Minibinder replacements against a Caudoviricetes glutaredoxin domain-containing protein

Target sequence: MIHPQAVLYSNGSQESERAEQFLRSQNFEFTTYKLNHHFTQRAFEQEFGEDATYPQISIGSKHIGSLKETLQDLYLQRV

Starting minibinder, 71 residues: SPYDRFINILFEHYVHEYPLELLRVMDKMDEKEEKGLTKEEAIEIIKEVFGPKGEEIAKEVIKKYEKALSQ

The target was a glutaredoxin domain-containing protein from Caudoviricetes, possibly a single domain of it. Helices 1 and 2 of the starting binder lay across a hydrophobic patch formed by target F22, L67, L71, Y75 and L76, bordered by the charged E15, R18 and K68 and the polar Q26 and Q72. All structures and outcomes were computed, and none was measured by experiment. Each trial made replacements in the working design, meaning the best binder so far.

Trial 1 combined F11H in helix 1 with M26S and D30N in helix 2. F11 had touched target F22 and Q26, M26 had lain against target L67, K68 and L71, and D30 had formed salt bridges with target R18 and K68, close to the like-charged E15. Under this variant, interaction with the target was predicted to be strongly disfavoured. No reliable binding position emerged, perhaps because hydrophobic packing and charge pairing were reduced together.

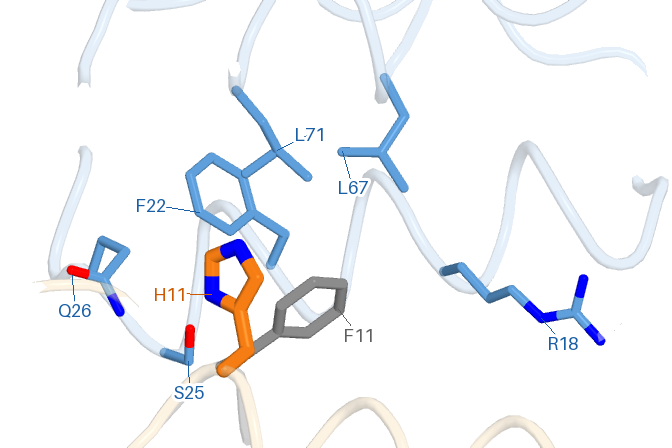
F11H overlaid on the earlier pose, with the old side chain gray, the new one orange, and target residues including F22, Q26 and L67 blue. Dashes in these pictures mark polar contacts in a single prediction; the description keeps to bonds found in a majority of the models.

Trial 2 made E12M in helix 1 and P19T in helix 2. E12 had only grazed target Q26, while P19 had rested on target Y75 and L76. One would expect this variant to bind far more weakly than the working design. Its placement was uncertain, leaving no contacts to explain the result.

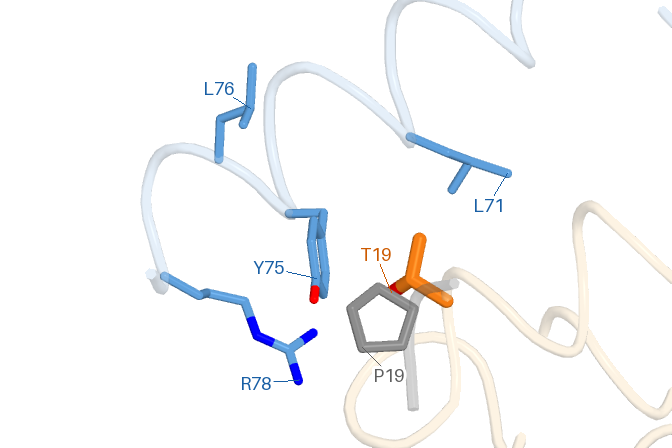
P19T beside target L71, Y75, L76 and R78.

Trial 3 made L20F and D27N, both in helix 2. L20 had touched target L76, and D27 had formed a salt bridge with target K68. The pair was predicted to be affinity-enhancing and entered the working design. F20 lay against target L74, Y75 and R78, and N27 hydrogen-bonded to target K68. The binder also shifted: its D4 and N8 reached target Q14 and its I7 met target R18, while its Y3 left target R18 and its F11 left target F22 and Q26. The aromatic ring may have offered a broader packing surface, but its effect could not be separated from that of D27N.

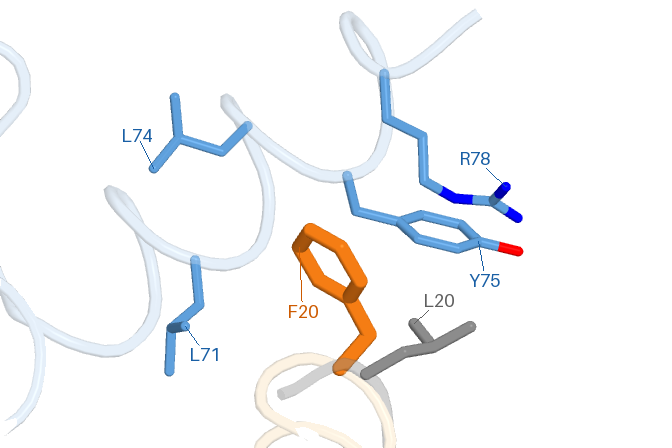
L20F beside target L71, L74, Y75 and R78, with the old binder overlaid on the new pose.

Trial 4 combined D4I in helix 1 with P19Y and N27Y. D4 had touched target Q14 and paired with target R18, P19 had moved onto target F22, and N27 had hydrogen-bonded to target K68. Of the two designs, the better predicted binder was by far the working design. The variant found no dependable pose, possibly because bulky groups had displaced short polar partners of the target's positive charges.

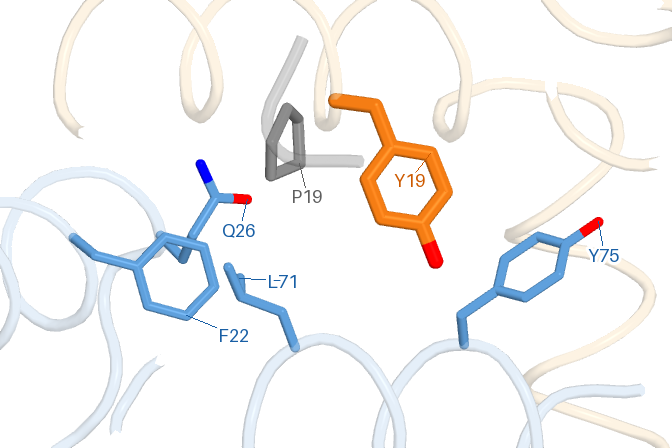
P19Y beside target F22, Q26, L71 and Y75.

Trial 5 made D4F, F11V and M26V. D4 had engaged target Q14 and R18, F11 had rested on target R18 and L67, and M26 had touched target K68. Interaction was computed to be heavily disfavoured, and the variant could not be placed with confidence. Phenylalanine could not supply the salt bridge, and the short valines may have fallen shy of the target surface.

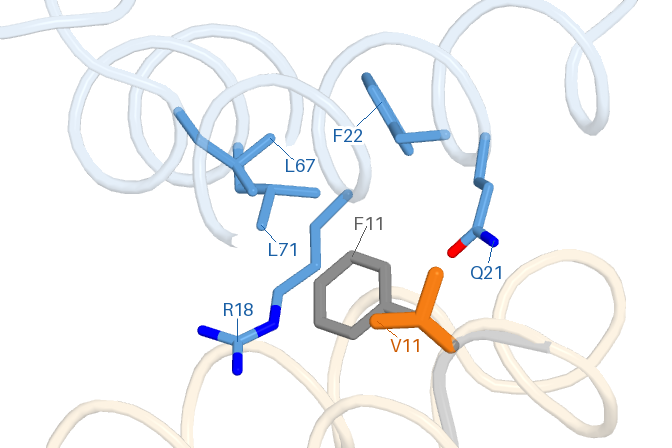
F11V overlaid on the earlier pose, near target R18, F22, L67 and L71.

Trial 6 made L23M and N27W, a turn apart in helix 2. L23 had nestled against target K68, L71 and Q72, and N27 had hydrogen-bonded to the same K68. Much weaker binding would be expected than for the working design. No clear arrangement was found; flexible methionine may have fitted less snugly, or tryptophan may have crowded the lysine.

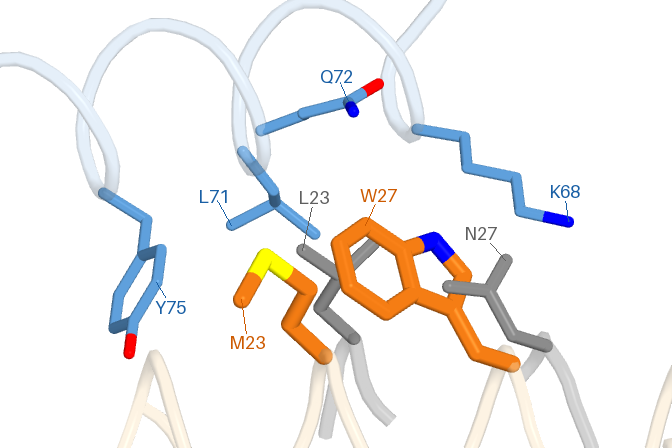
L23M and N27W beside target K68, L71, Q72 and Y75.

Trial 7 made D4Q and V15I in helix 1. D4 had paired with target R18, while V15 had touched target F22 and made a backbone hydrogen bond to target Q26. The prediction marked the pair as strongly affinity-reducing, and the pose was unresolved. Although both changes were chemically modest, either the lost charge or the extra methyl group could have mattered.

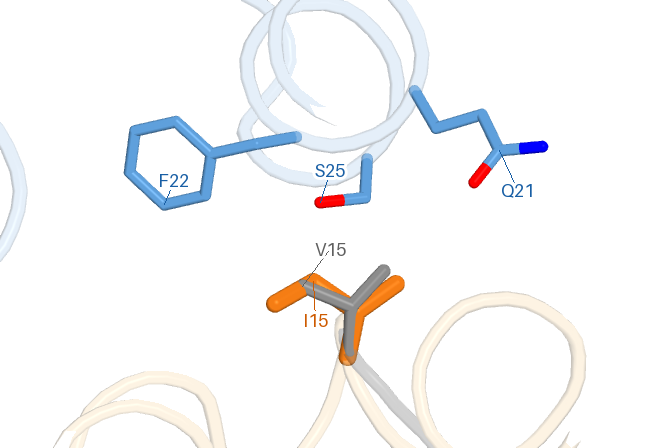
V15I beside target Q21, F22 and S25.

Trial 8 combined D4Q, N8L and H16T, all in helix 1. D4 and N8 had both engaged target Q14 and R18, and H16 had made hydrogen bonds involving backbone atoms with target S25 and Q26. Between this variant and the working design, the prediction greatly preferred the working design. The variant had no trustworthy placement. Leucine's side chain cannot hydrogen-bond and glutamine is uncharged, so the polar network around target R18 may have come apart.

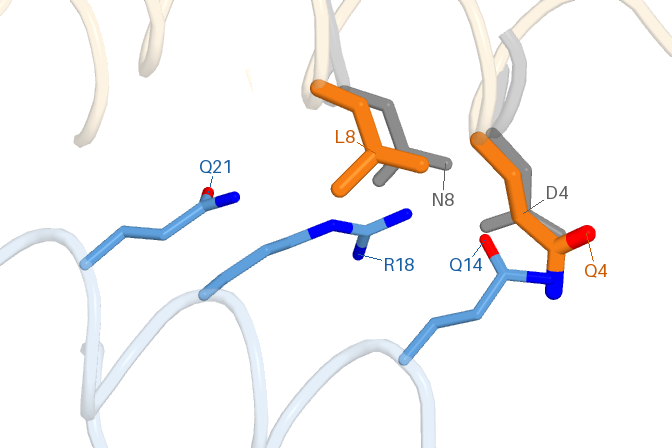
D4Q and N8L overlaid on the earlier pose, near target Q14, R18 and Q21.

Trial 9 made F11W and L23W. F11 had lain against target R18 and L67, and L23 against target K68, L71 and Q72. Under this variant, the modelled interaction was strongly disfavoured. W11 kept the old partners, added target Q21 and hydrogen-bonded to the backbone of target R18. W23 reached target Y75 but left target K68, which also lost its hydrogen bond to binder N27. The large rings may have made their new contacts at the expense of the surrounding fit.

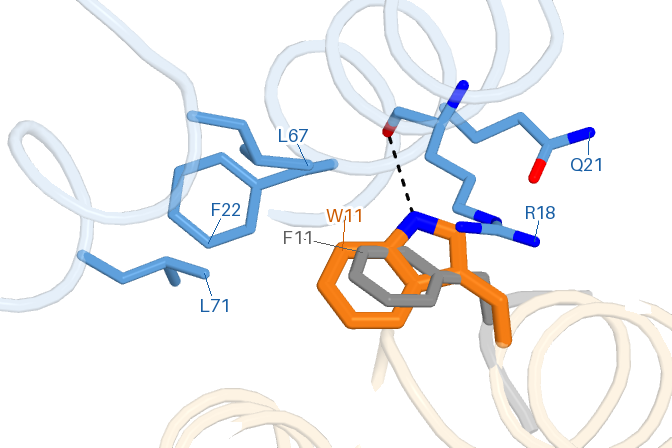
F11W beside target R18, Q21, F22, L67 and L71.

Trial 10 made E12D and F20Q. E12 had just brushed target Q21, whereas F20 had covered target L74, Y75 and R78. One would expect the variant to hold the target far less tightly than the working design. Its position was not established, plausibly because glutamine lacked the ring's flat hydrophobic face, though aspartate might also have destabilised helix 1.

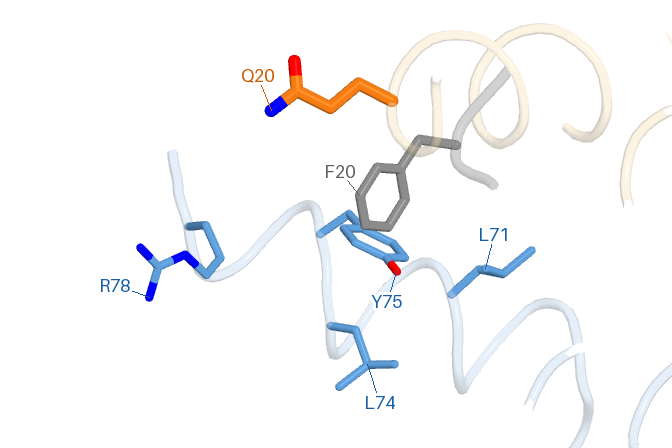
F20Q beside target L71, L74, Y75 and R78.

Trial 11 made L23D and D30Y. L23 had contacted target K68, L71 and Q72, and D30 had formed a salt bridge with that K68. The pair was computed to be sharply affinity-reducing, with no credible pose. Burying a carboxylate beside target L71 would probably be costly, and tyrosine could not preserve the charge pair.

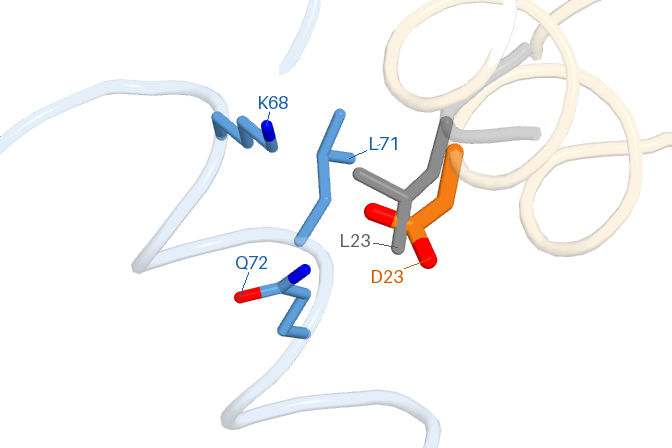
L23D beside target K68, L71 and Q72.

Trial 12 made P2V and H16A in helix 1. P2 had made no consistent contact with the target, and H16 had hydrogen-bonded to target S25 and Q26. Of the two designs, the better predicted binder was the variant, which became the working design. V2 likewise had no steady partner, and A16 kept only the backbone hydrogen bond to target Q26. The contacts did not explain the gain, although alanine's preference for helices might have contributed.

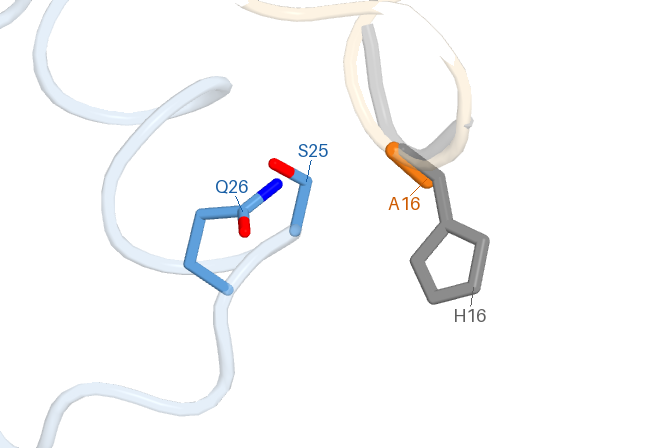
H16A beside target S25 and Q26.

Trial 13 combined I7L and E12K in helix 1 with F20W. I7 had leaned on target R18, E12 had skimmed target Q21, and F20 had covered target L74, Y75 and R78. Interaction was predicted to be favoured, and all three replacements were carried forward. L7 stayed on target R18, K12 had no lasting contact, and W20 added target L71 to the old ring's partners. Binder F11 gained target F22 and L71, binder P19 moved from target F22 to Q26, and binder A16 lost its hydrogen bond. Fuller coverage of the hydrophobic patch was a likely reason, though no single replacement could be credited.

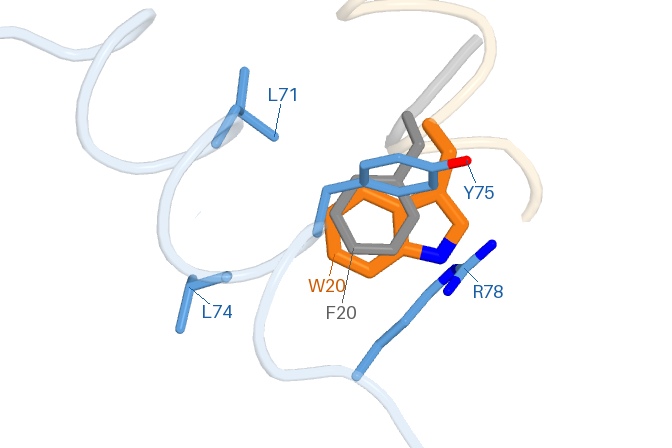
F20W beside target L71, L74, Y75 and R78.

Trial 14 made F11L and W20F. F11 had sat among target R18, F22, L67 and L71, and W20 among target L71, L74, Y75 and R78. The variant would be expected to bind much more weakly than the working design. It had no well-defined pose, perhaps because two side chains meeting at target L71 had shrunk at once.

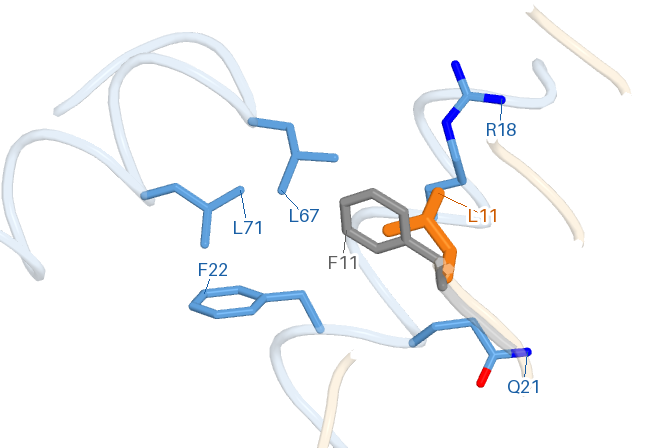
F11L overlaid on the earlier pose, near target R18, F22, L67 and L71.

Trial 15 combined F11L, W20Y and L23F. All three old residues had touched target L71, with F11 also on target F22 and the other two on target Y75. The set was modelled as strongly affinity-reducing, and its placement remained doubtful. The new side chains were still largely hydrophobic, which suggested that shape mattered here as well.

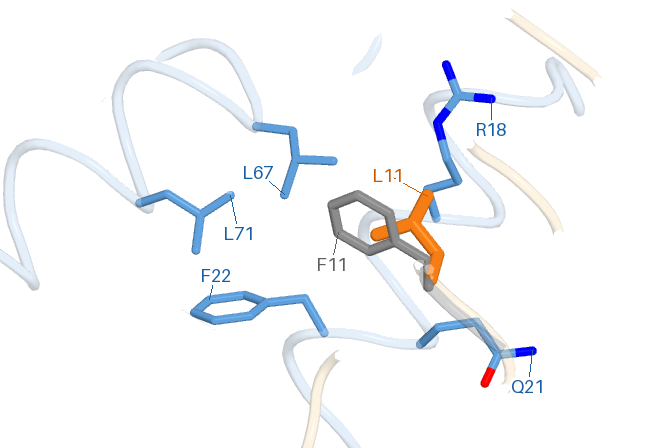
F11L laid onto the earlier pose, with target R18, Q21, F22, L67 and L71.

Trial 16 made K12E and W20G. K12 had lacked a steady partner, while W20 had spanned target L71, L74, Y75 and R78. The better computed binder of the two was the working design, by a wide margin. E12 only grazed target Q21, G20 scarcely reached target Q77, and binder L23 lost target Y75. Earlier working designs had carried E12, so removal of the ring seemed the likelier cause, though it was not tested alone.

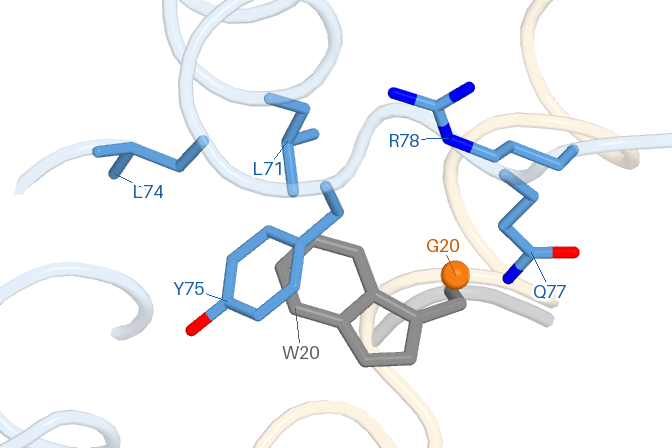
W20G beside target L71, L74, Y75, Q77 and R78.

Trial 17 made D4Y and D30I. D4 had touched target Q14 and formed a salt bridge with target R18, and D30 had formed another with target K68. Under these replacements, interaction was predicted to be greatly disfavoured. No convincing complex emerged, consistent with the acidic residues helping to orient the binder.

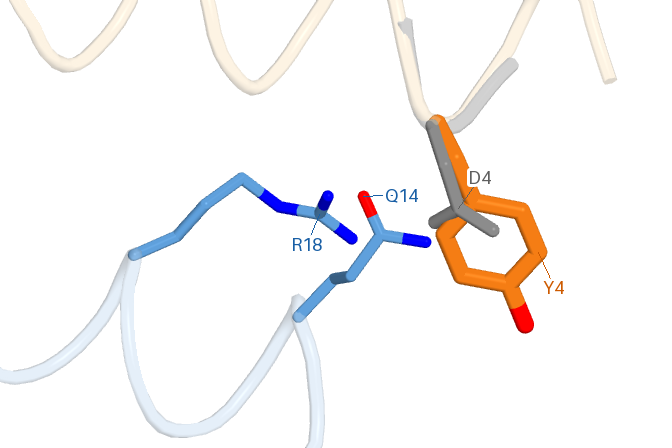
D4Y overlaid on the earlier pose, near target Q14 and R18.

Trial 18 made L23F and D30K. L23 had fitted against target K68, L71, Q72 and Y75, and D30 had paired with that K68. One would expect far looser binding than with the working design. The variant could not be reliably positioned; the new lysine may have repelled target K68, and the rigid ring may not have fitted leucine's space.

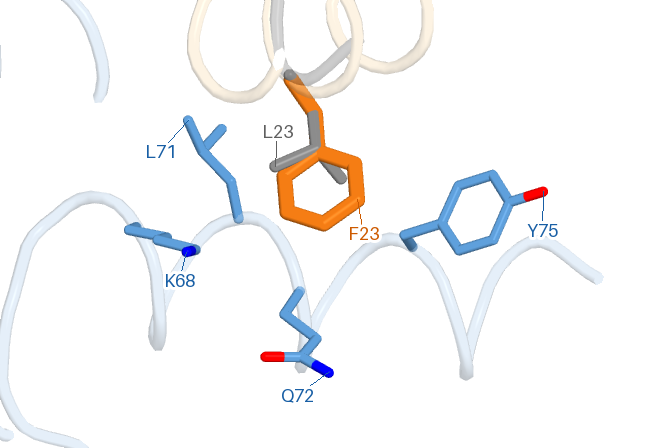
L23F beside target K68, L71, Q72 and Y75.

Trial 19 made W20I and L23E. W20 had covered target L71, L74, Y75 and R78, and L23 had met target K68, L71, Q72 and Y75. The pair was predicted to be severely affinity-reducing. I20 retained only target Y75, while E23 touched target L71 and hydrogen-bonded to target Q72. Binder N27 gained packing against target K68, but binder V15 and P19 lost their links to target Q26. The new contacts apparently did not make up for the lost hydrophobic coverage.

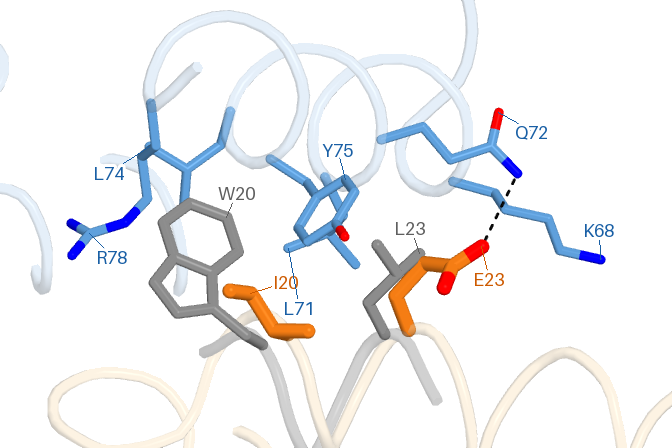
L23E and W20I beside target K68, L71, Q72, L74, Y75 and R78.

The best design overall came from trial 13. It differed from the start by P2V, I7L, E12K, H16A, L20W and D27N, had a confidently modelled interface, and was predicted to bind far better than the starting binder.

Final sequence: SVYDRFLNILFKHYVAEYPWELLRVMNKMDEKEEKGLTKEEAIEIIKEVFGPKGEEIAKEVIKKYEKALSQ

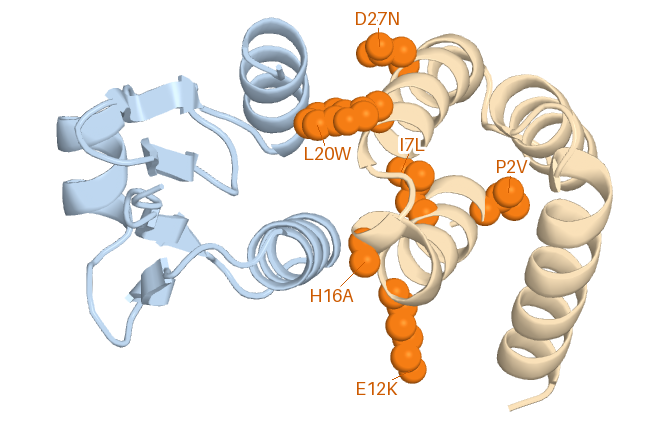
The whole final complex, with the target pale blue, the binder pale orange and the side chains that differ from the start as orange spheres.

Taken together, the predictions favoured a closely fitted hydrophobic centre around target L71. The binder supplied phenylalanine at 11 against target F22 and L67, leucine at 23 against target K68, Q72 and Y75, and a large aromatic at 20, tryptophan in the best design, against target L74, Y75 and R78. Binder L7, V15, P19 and M26 added packing nearby. At the edges, the favoured designs placed short acidic and amide side chains opposite the target's positive charges: binder D4 and N8 at target R18 and neighbouring Q14, and binder N27 and D30 at target K68.

The predictions went against variants that removed the negative charge at binder position 4 or 30, put a small, aliphatic or polar residue in place of the ring at 20, introduced an aromatic at 27, or replaced F11 or L23, even with other hydrophobic residues. Because every trial changed several positions, these preferences were inferred from combinations.